Design review of a minibinder against a bacterial Rrf2 family regulator

The target is a bacterial transcriptional regulator of the Rrf2 family. The site centres on one of its helices and extends over neighbouring helices, a pair of short strands and the loop between them.

Target sequence: MILSRASEYAIRAMVYMAGREENGPVQLKEIAESENIPFHFLAKTMQVLTRIRLVKSFRGPHGGFMLMKPAREIYLYEIVNAFDAINQWDTTCVLGINPCSDDVICPLHDDWKPIREGIYELFKTRNLEGLVGRLEEKRQKLRELGLTG

The starting binder is an acidic, three-helix miniprotein of 63 residues: SDELSIEELEREMDELVEEFFEEWEEEDGDDGNFDEDFEKMFNYMEEQFGDNELFKEYWEEFI

This is the structural model for those sequences.
Amino acid sequence: MILSRASEYAIRAMVYMAGREENGPVQLKEIAESENIPFHFLAKTMQVLTRIRLVKSFRGPHGGFMLMKPAREIYLYEIVNAFDAINQWDTTCVLGINPCSDDVICPLHDDWKPIREGIYELFKTRNLEGLVGRLEEKRQKLRELGLTG
Amino acid sequence: SDELSIEELEREMDELVEEFFEEWEEEDGDDGNFDEDFEKMFNYMEEQFGDNELFKEYWEEFI
Repeated sequence: MILSRASEYAIRAMVYMAGREENGPVQLKEIAESENIPFHFLAKTMQVLTRIRLVKSFRGPHGGFMLMKPAREIYLYEIVNAFDAINQWDTTCVLGINPCSDDVICPLHDDWKPIREGIYELFKTRNLEGLVGRLEEKRQKLRELGLTG
Repeated sequence: SDELSIEELEREMDELVEEFFEEWEEEDGDDGNFDEDFEKMFNYMEEQFGDNELFKEYWEEFI
């Protein structure tokens, strides 16, 4: 899988919060149960997201977590890079013989470069707001088909 | 001793985080200091399970 489990959980947690942006903070346990994410992994994921200021936490009975800025302003690149350091792919060798650059290439460098740039473009052009609707559509379709998801 | 199955380890980790989170919610009112406070909890978790090879692979692979 291109995305680590940490990136996957972070995206799912943040899309969940984006879909409930008008409801105020969302409880950690609610996210874990709704997204079927192990509580210990979700807690660590939220710690990282708080550290990089994509998420803010609130204590108390009406507390929880919410996005630090509007969902339409948060792009997948910001999330994935925080957990998978994909900005380093510019110098990371596909064959593991680091570094790779335009000056020091491996046999796959020229083939990998356009693929990497395509992945970068995908993540840099998709925001959380756009994902909320499409994820809801997918989950509704799965329910109509009697599939769990 | 340190022969927890992966399932038992996951349960123990969830229970630890849940207990700490419940206390975190009660203690200090309205300021979210989740990163700093939970760093202490994660350090404690690493102290409790750090000698367990499954924990090291399981946890370090995630983070």

All structures and effects on binding described here are computed predictions, plausible but unmeasured. Each candidate is made from the incumbent, the best design so far, and compared with it.

The first candidate changes binder Asp14 to Pro and Asp35 to Glu. Asp14, in the first helix, hydrogen bonds to the backbone of target Phe39 and His40. Asp35, in the second, hydrogen bonds to target Gln47 and forms a salt bridge with Arg51. Once both substitutions are in the sequence, predicted affinity is far lower. The binder can no longer be placed reliably. Proline probably disrupts its helix, though the two effects cannot be separated.

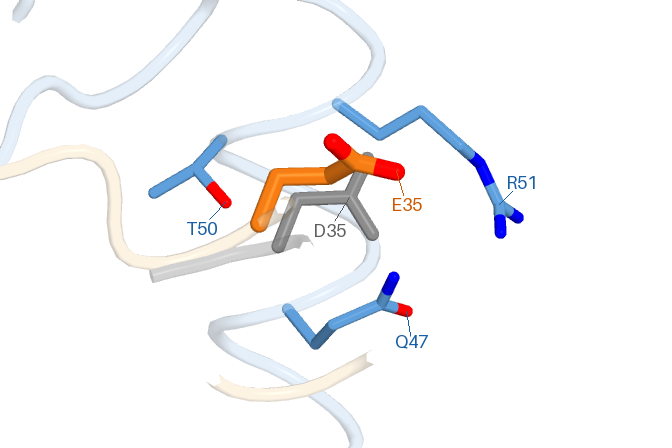
Binder Asp35 to Glu is shown near target Gln47, Thr50 and Arg51, with the old side chain gray, the new one orange and target residues blue. Dashes in these pictures mark polar contacts in a single prediction; the description keeps to bonds found in a majority of the models.

Binder Asp35 to Lys alone reverses the charge facing target Gln47 and Arg51. With it, the binder's modelled hold on the target loosens. The lysine finds no lasting partner, and binder Phe34 slips off target Met46 and Gln47. A positive side chain beside an arginine likely trades attraction for repulsion.

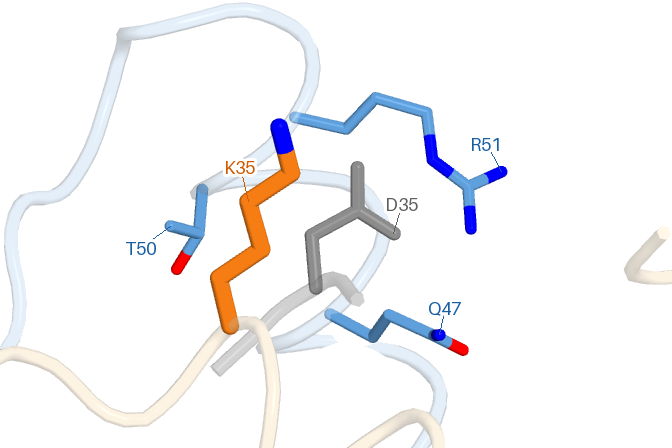
Binder Asp35 to Lys is shown with target Gln47, Thr50 and Arg51.

Next come binder Glu10 to Asp and Phe38 to Tyr. Glu10, in the first helix, rests against target His40, and Phe38, in the second, against target Ala43. The prediction for this pair is that binding is down. Asp10 adds a hydrogen bond to His40 and Tyr38 also reaches target Lys44 and Gln47, but binder Asp35 loses its backbone hydrogen bond to Gln47. The added contacts may come at the expense of better ones.

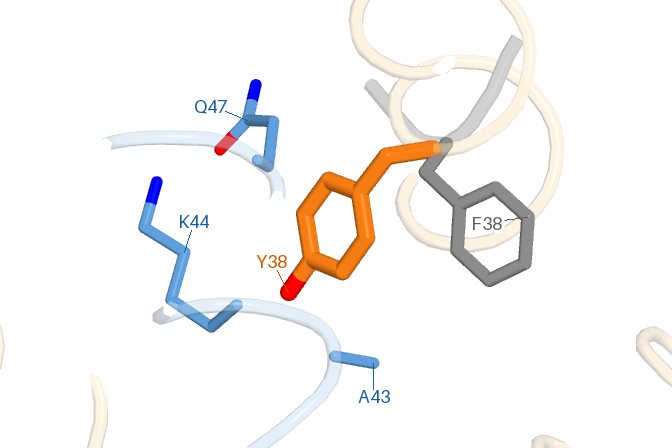
Binder Phe38 to Tyr is shown with target Ala43, Lys44 and Gln47.

Binder Phe34 to Met and Phe42 to Tyr both alter the second helix. Phe34 nestles among target Met46, Gln47 and Phe65, while Phe42 lies along target Ala43, Lys44 and Gln47. In this variant, computed recognition of the target is far poorer than in the incumbent. Tyr42 stays nearby and hydrogen bonds to the Lys44 backbone, whereas Met34 touches only target Ser57. Withdrawing a ring from the hydrophobic patch is a likely cause, although neither substitution is tested alone.

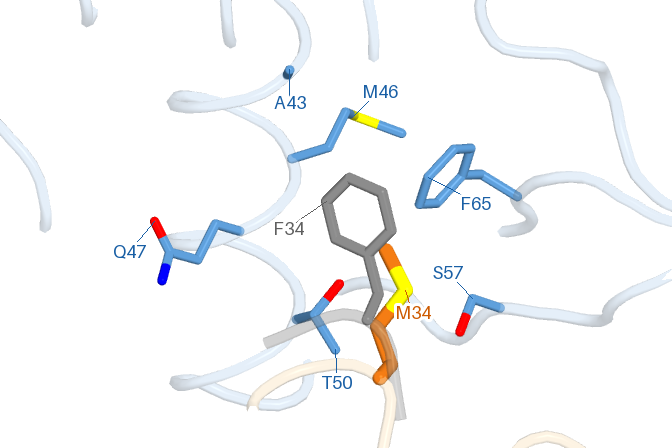
Binder Phe34 to Met is shown with target residues including Met46, Gln47, Ser57 and Phe65.

Another candidate pairs binder Trp24 to Tyr with Asp37 to Trp. Trp24, late in the first helix, leans on target Ser57 and Arg59, and Asp37, in the second, forms a salt bridge with that arginine. In the model, these substitutions render the binder less sticky toward the target. Tyr24 hydrogen bonds to target Ser57 and Gly60, but Trp37 only grazes Ala43. The missing salt bridge may contribute, as may binder Asp35's reduced contact with target Gln47.

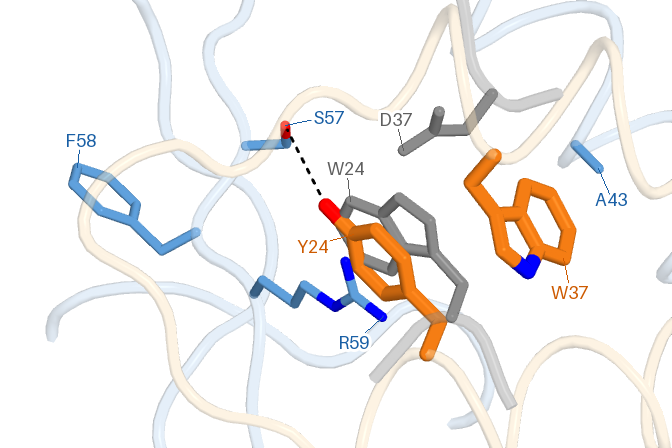
Binder Trp24 to Tyr and Asp37 to Trp are shown with target Ala43, Ser57, Phe58 and Arg59.

Binder Gly32 to Glu falls in the loop between the first two helices, where the glycine just brushes target Ser57. With it, the predicted complex seems more loosely bound. Glu32 makes no stable contact, and binder Phe34 and Asp35 lose their packing against target Gln47. Glycine permits unusual backbone angles, which may help this loop position the second helix.

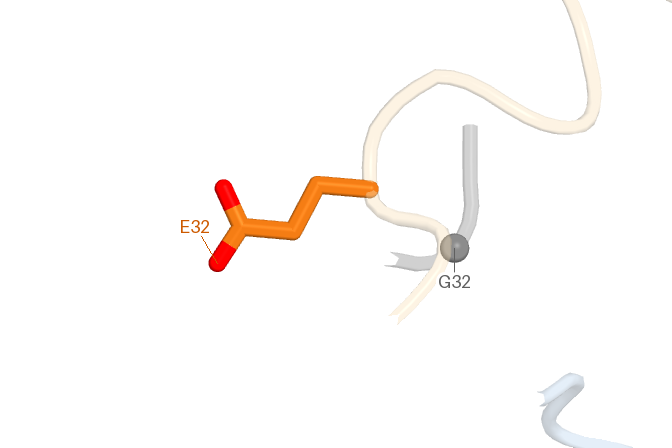
Binder Gly32 to Glu is shown with the old binder laid onto the new pose and no target residue close enough to draw.

Binder Val17 to Thr comes with Asp28 to Tyr. Val17, in the first helix, sits against target Phe39 and His40, while Asp28, in the loop, has no regular target partner. Once these are in the sequence, affinity is expected to be higher, and the candidate becomes the incumbent. Thr17 keeps the same neighbours and Tyr28 finds no steady contact, so the contacts neither explain the gain nor show which substitution supplies it.

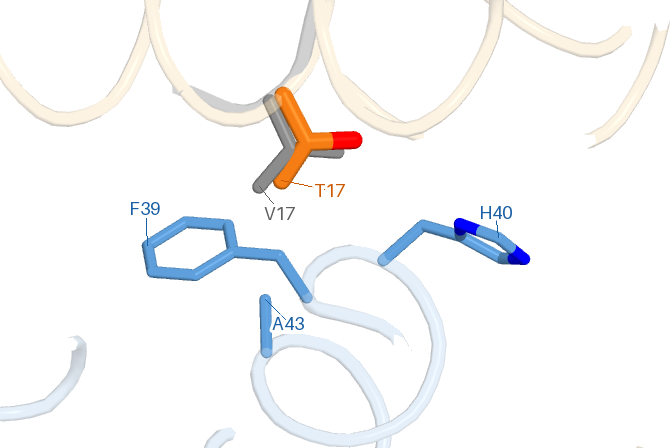
Binder Val17 to Thr is shown with target Phe39, His40 and Ala43.

On this background, binder Asp14 to Asn neutralizes the side chain that hydrogen bonds to the backbone of target Phe39 and His40. With it, the predicted hold loosens greatly. Asn14 keeps the bonds to His40 but loses contact with Phe39. These target residues begin a helix, where exposed backbone amides suit a negative charge, so the charge itself probably matters.

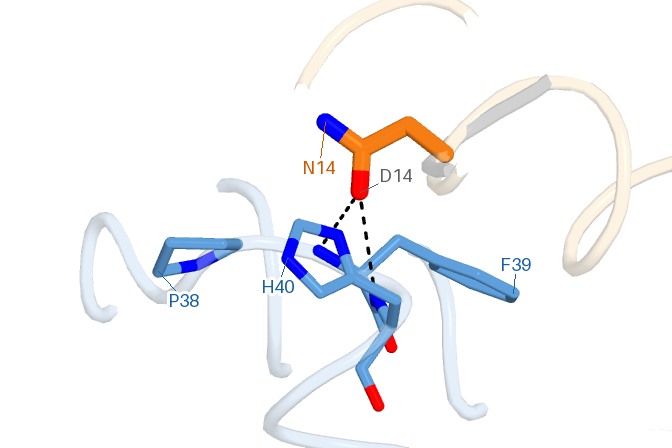
Binder Asp14 to Asn is shown with target Pro38, Phe39 and His40.

Binder Glu18 to Met and Glu39 to Asp follow. Glu18, in the first helix, lies against target Phe39. Glu39, in the second, hydrogen bonds to target Gln47 and pairs with Arg51. The computed call is that binding is about flat, and neither substitution is kept. Both new residues preserve those contacts, which may be why little changes even though binder Asp35 loses a hydrogen bond to Gln47.

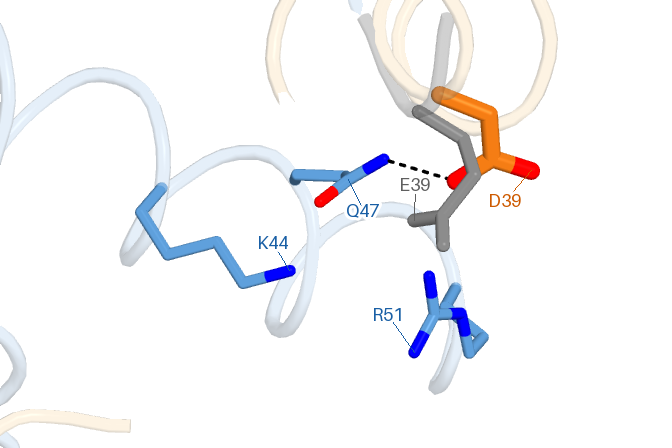
Binder Glu39 to Asp is shown with target Lys44, Gln47 and Arg51.

Binder Glu25 to Tyr changes a residue near the end of the first helix that only skims target Gln27, Arg59 and Gly60. In this variant, predicted recognition is improved over the incumbent, and Tyr25 is carried forward with Thr17 and Tyr28. The tyrosine packs against target Gln27, Gly60 and Gly63 and hydrogen bonds to the Leu28 backbone. Binder Trp24 also gains bonds to the backbone of target Phe58 and Gly60. A flat ring with a polar tip seems well suited to this glycine-rich surface, where the main chain is accessible.

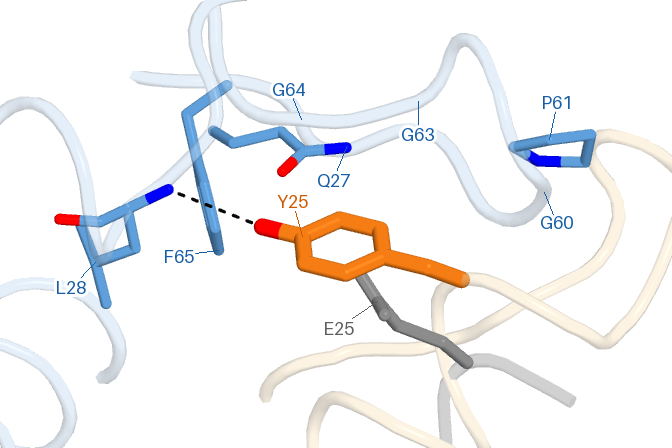
Binder Glu25 to Tyr is shown with target residues including Gln27, Leu28, Gly60 and Gly63.

Binder Tyr58 to Glu and Glu61 to Ser alter the third helix and the tail after it. Tyr58 lies against target His40 and Phe41 and hydrogen bonds to His40 and Arg5, while Glu61 bonds to the Arg5 backbone. The pair is predicted to render the binder far less sticky. Glu58 retains only Phe41, and Ser61 hardly reaches Arg5. Losing the ring and these hydrogen bonds plausibly unseats this end of the interface.

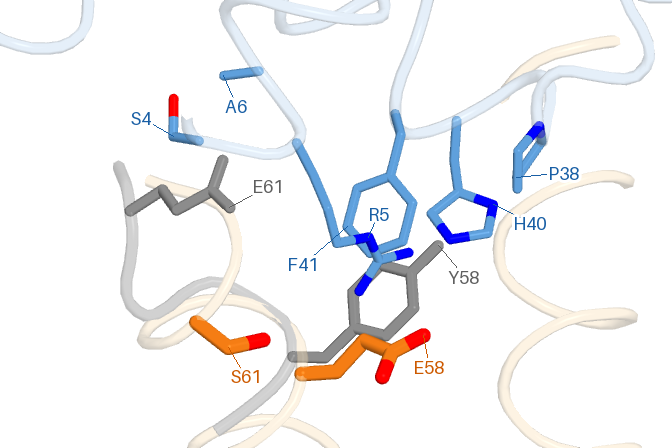
Binder Tyr58 to Glu and Glu61 to Ser are shown with target residues including Arg5, His40 and Phe41.

Binder Phe21 to Met is combined with Asp30 to Gly. Phe21, in the first helix, fits among target Leu28, Phe39, Ala43 and Phe65, while Asp30, in the loop, has no persistent contact. With these substitutions, the modelled complex seems about as tightly bound, and the incumbent stays. Met21 keeps those neighbours except Ala43, and Gly30 remains unengaged. A flexible hydrophobic chain can apparently stand in for the ring here.

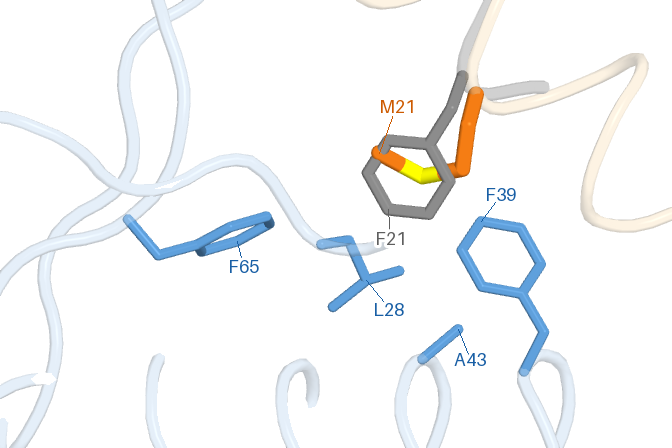
Binder Phe21 to Met is shown with target Leu28, Phe39, Ala43 and Phe65.

Binder Asp35 to Thr puts a neutral, branched residue where the aspartate engages target Gln47 and Arg51. Once it is in the sequence, computed affinity is far lower. Thr35 makes only glancing contact with target Gln47, Thr50 and Arg51, and binder Glu39 loses its links to target Lys44 and Gln47. As with lysine, removing the carboxylate appears to undo a local polar network.

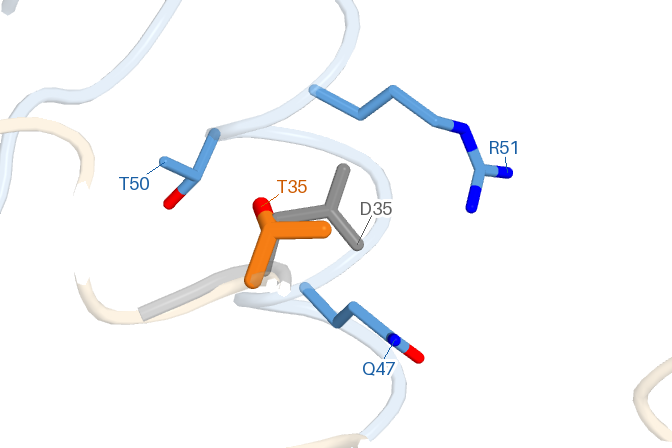
Binder Asp35 to Thr is shown with target Gln47, Thr50 and Arg51.

Binder Met13 to Thr shortens a first-helix side chain that rests on target His40. With it, the binder's expected hold loosens. Thr13 still touches His40, so the contacts offer no clear explanation. Threonine may cover the ring less fully or support the helix less well.

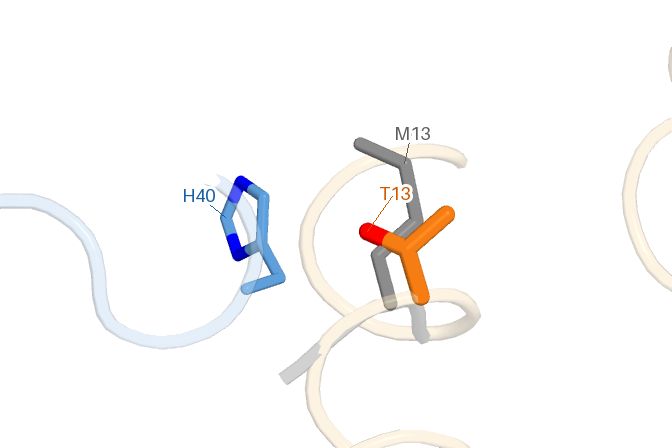
Binder Met13 to Thr is shown with target His40.

Binder Phe21 to Met returns, now with Asp31 to Gly. Phe21 occupies the patch around target Leu28, Phe39 and Phe65, and Asp31, in the loop, lightly touches target Arg59. The prediction is that binding is essentially flat, and the incumbent is retained. Met21 again gives up only target Ala43, while Gly31 still grazes Arg59. This supports the idea that position 21 needs hydrophobic bulk more than aromaticity.

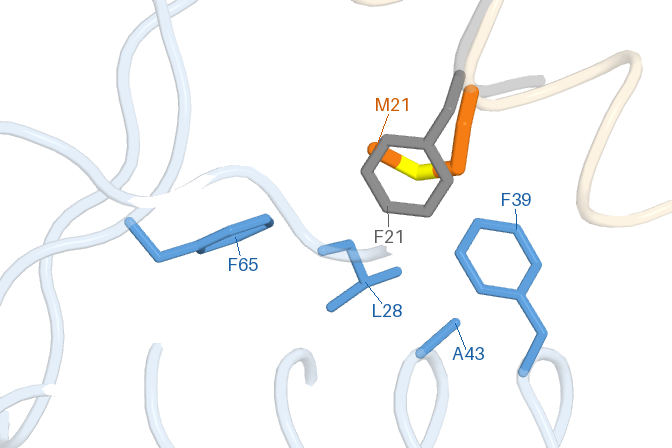
Binder Phe21 to Met is shown among target Leu28, Phe39, Ala43 and Phe65.

Binder Gly32 to Glu and Tyr58 to Glu are then combined. In the incumbent, Gly32 brushes target Arg59, and Tyr58 engages target Arg5, His40 and Phe41. With both, the predicted complex seems far more loosely bound. No dependable arrangement emerges from which to read contacts. Each substitution has already appeared in a poorer candidate, so a strained loop and a missing ring may both contribute.

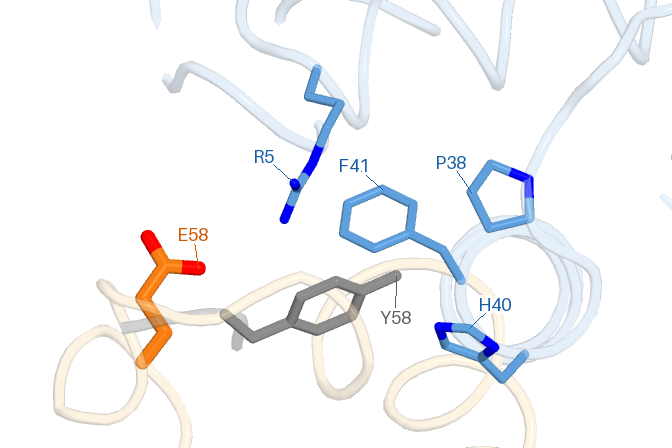
Binder Tyr58 to Glu is shown near target Arg5, Pro38, His40 and Phe41, with the variant laid onto the earlier design's pose.

Binder Glu18 to Asp is paired with Phe62 to Tyr. Glu18 here forms a salt bridge with target Lys29 and touches Phe39, while Phe62, in the tail, is tucked among target Ala6, Phe41, Lys44, Val48 and Phe83. In the model, these substitutions render the binder far less sticky. Asp18 keeps its partners, but Tyr62 touches only target Arg5 and Phe41. A hydroxyl is probably costly to bury in that largely hydrophobic pocket, though a contribution from Asp18 cannot be excluded.

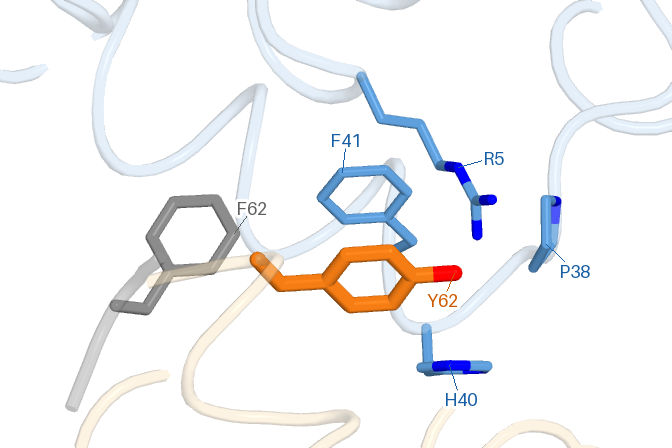
Binder Phe62 to Tyr is shown near target Arg5, Pro38, His40 and Phe41, with the old binder laid onto the new pose.

The best design overall carries Val17 to Thr, Glu25 to Tyr and Asp28 to Tyr. It is predicted to bind far better than the starting design, and its interface is modelled with confidence.

Final sequence: SDELSIEELEREMDELTEEFFEEWYEEYGDDGNFDEDFEKMFNYMEEQFGDNELFKEYWEEFI

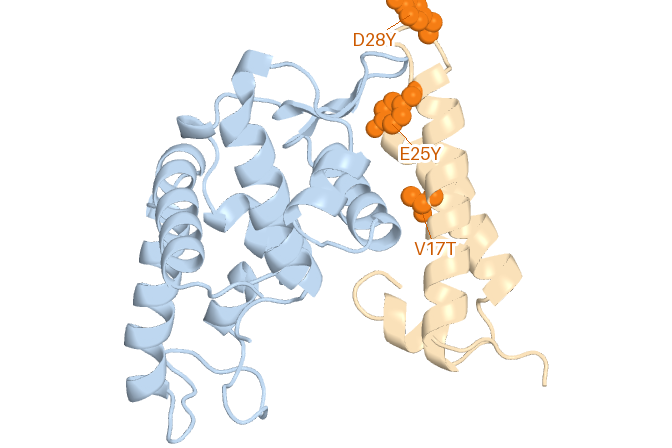
The whole final complex is shown with the target pale blue, the binder pale orange and the side chains that differ from the start as orange spheres.

The predictions favor a binder with precisely placed acids: Asp14 at the start of the target helix bearing Phe39 and His40, and Asp35 facing target Gln47 and Arg51. They also favor tyrosine at binder position 25, against the target's glycine-rich loop, along with Met13 on target His40 and Gly32 in the binder's own loop. Each of these preferences rests on a substitution tested alone. Binder Thr17 and Tyr28 are supported only as a pair.

Less directly, paired substitutions favor keeping binder Phe34 against target Met46 and Phe65, binder Tyr58 against target His40 and Phe41, and binder Phe62 in the pocket by target Val48 and Phe83. Methionine appears acceptable at binder positions 18 and 21, as does either acid at 39 and glycine at 30 or 31. The predictions argue against proline at 14, removing the negative charge at 14 or 35, and replacing those aromatic residues, even with the closely related tyrosine at 62.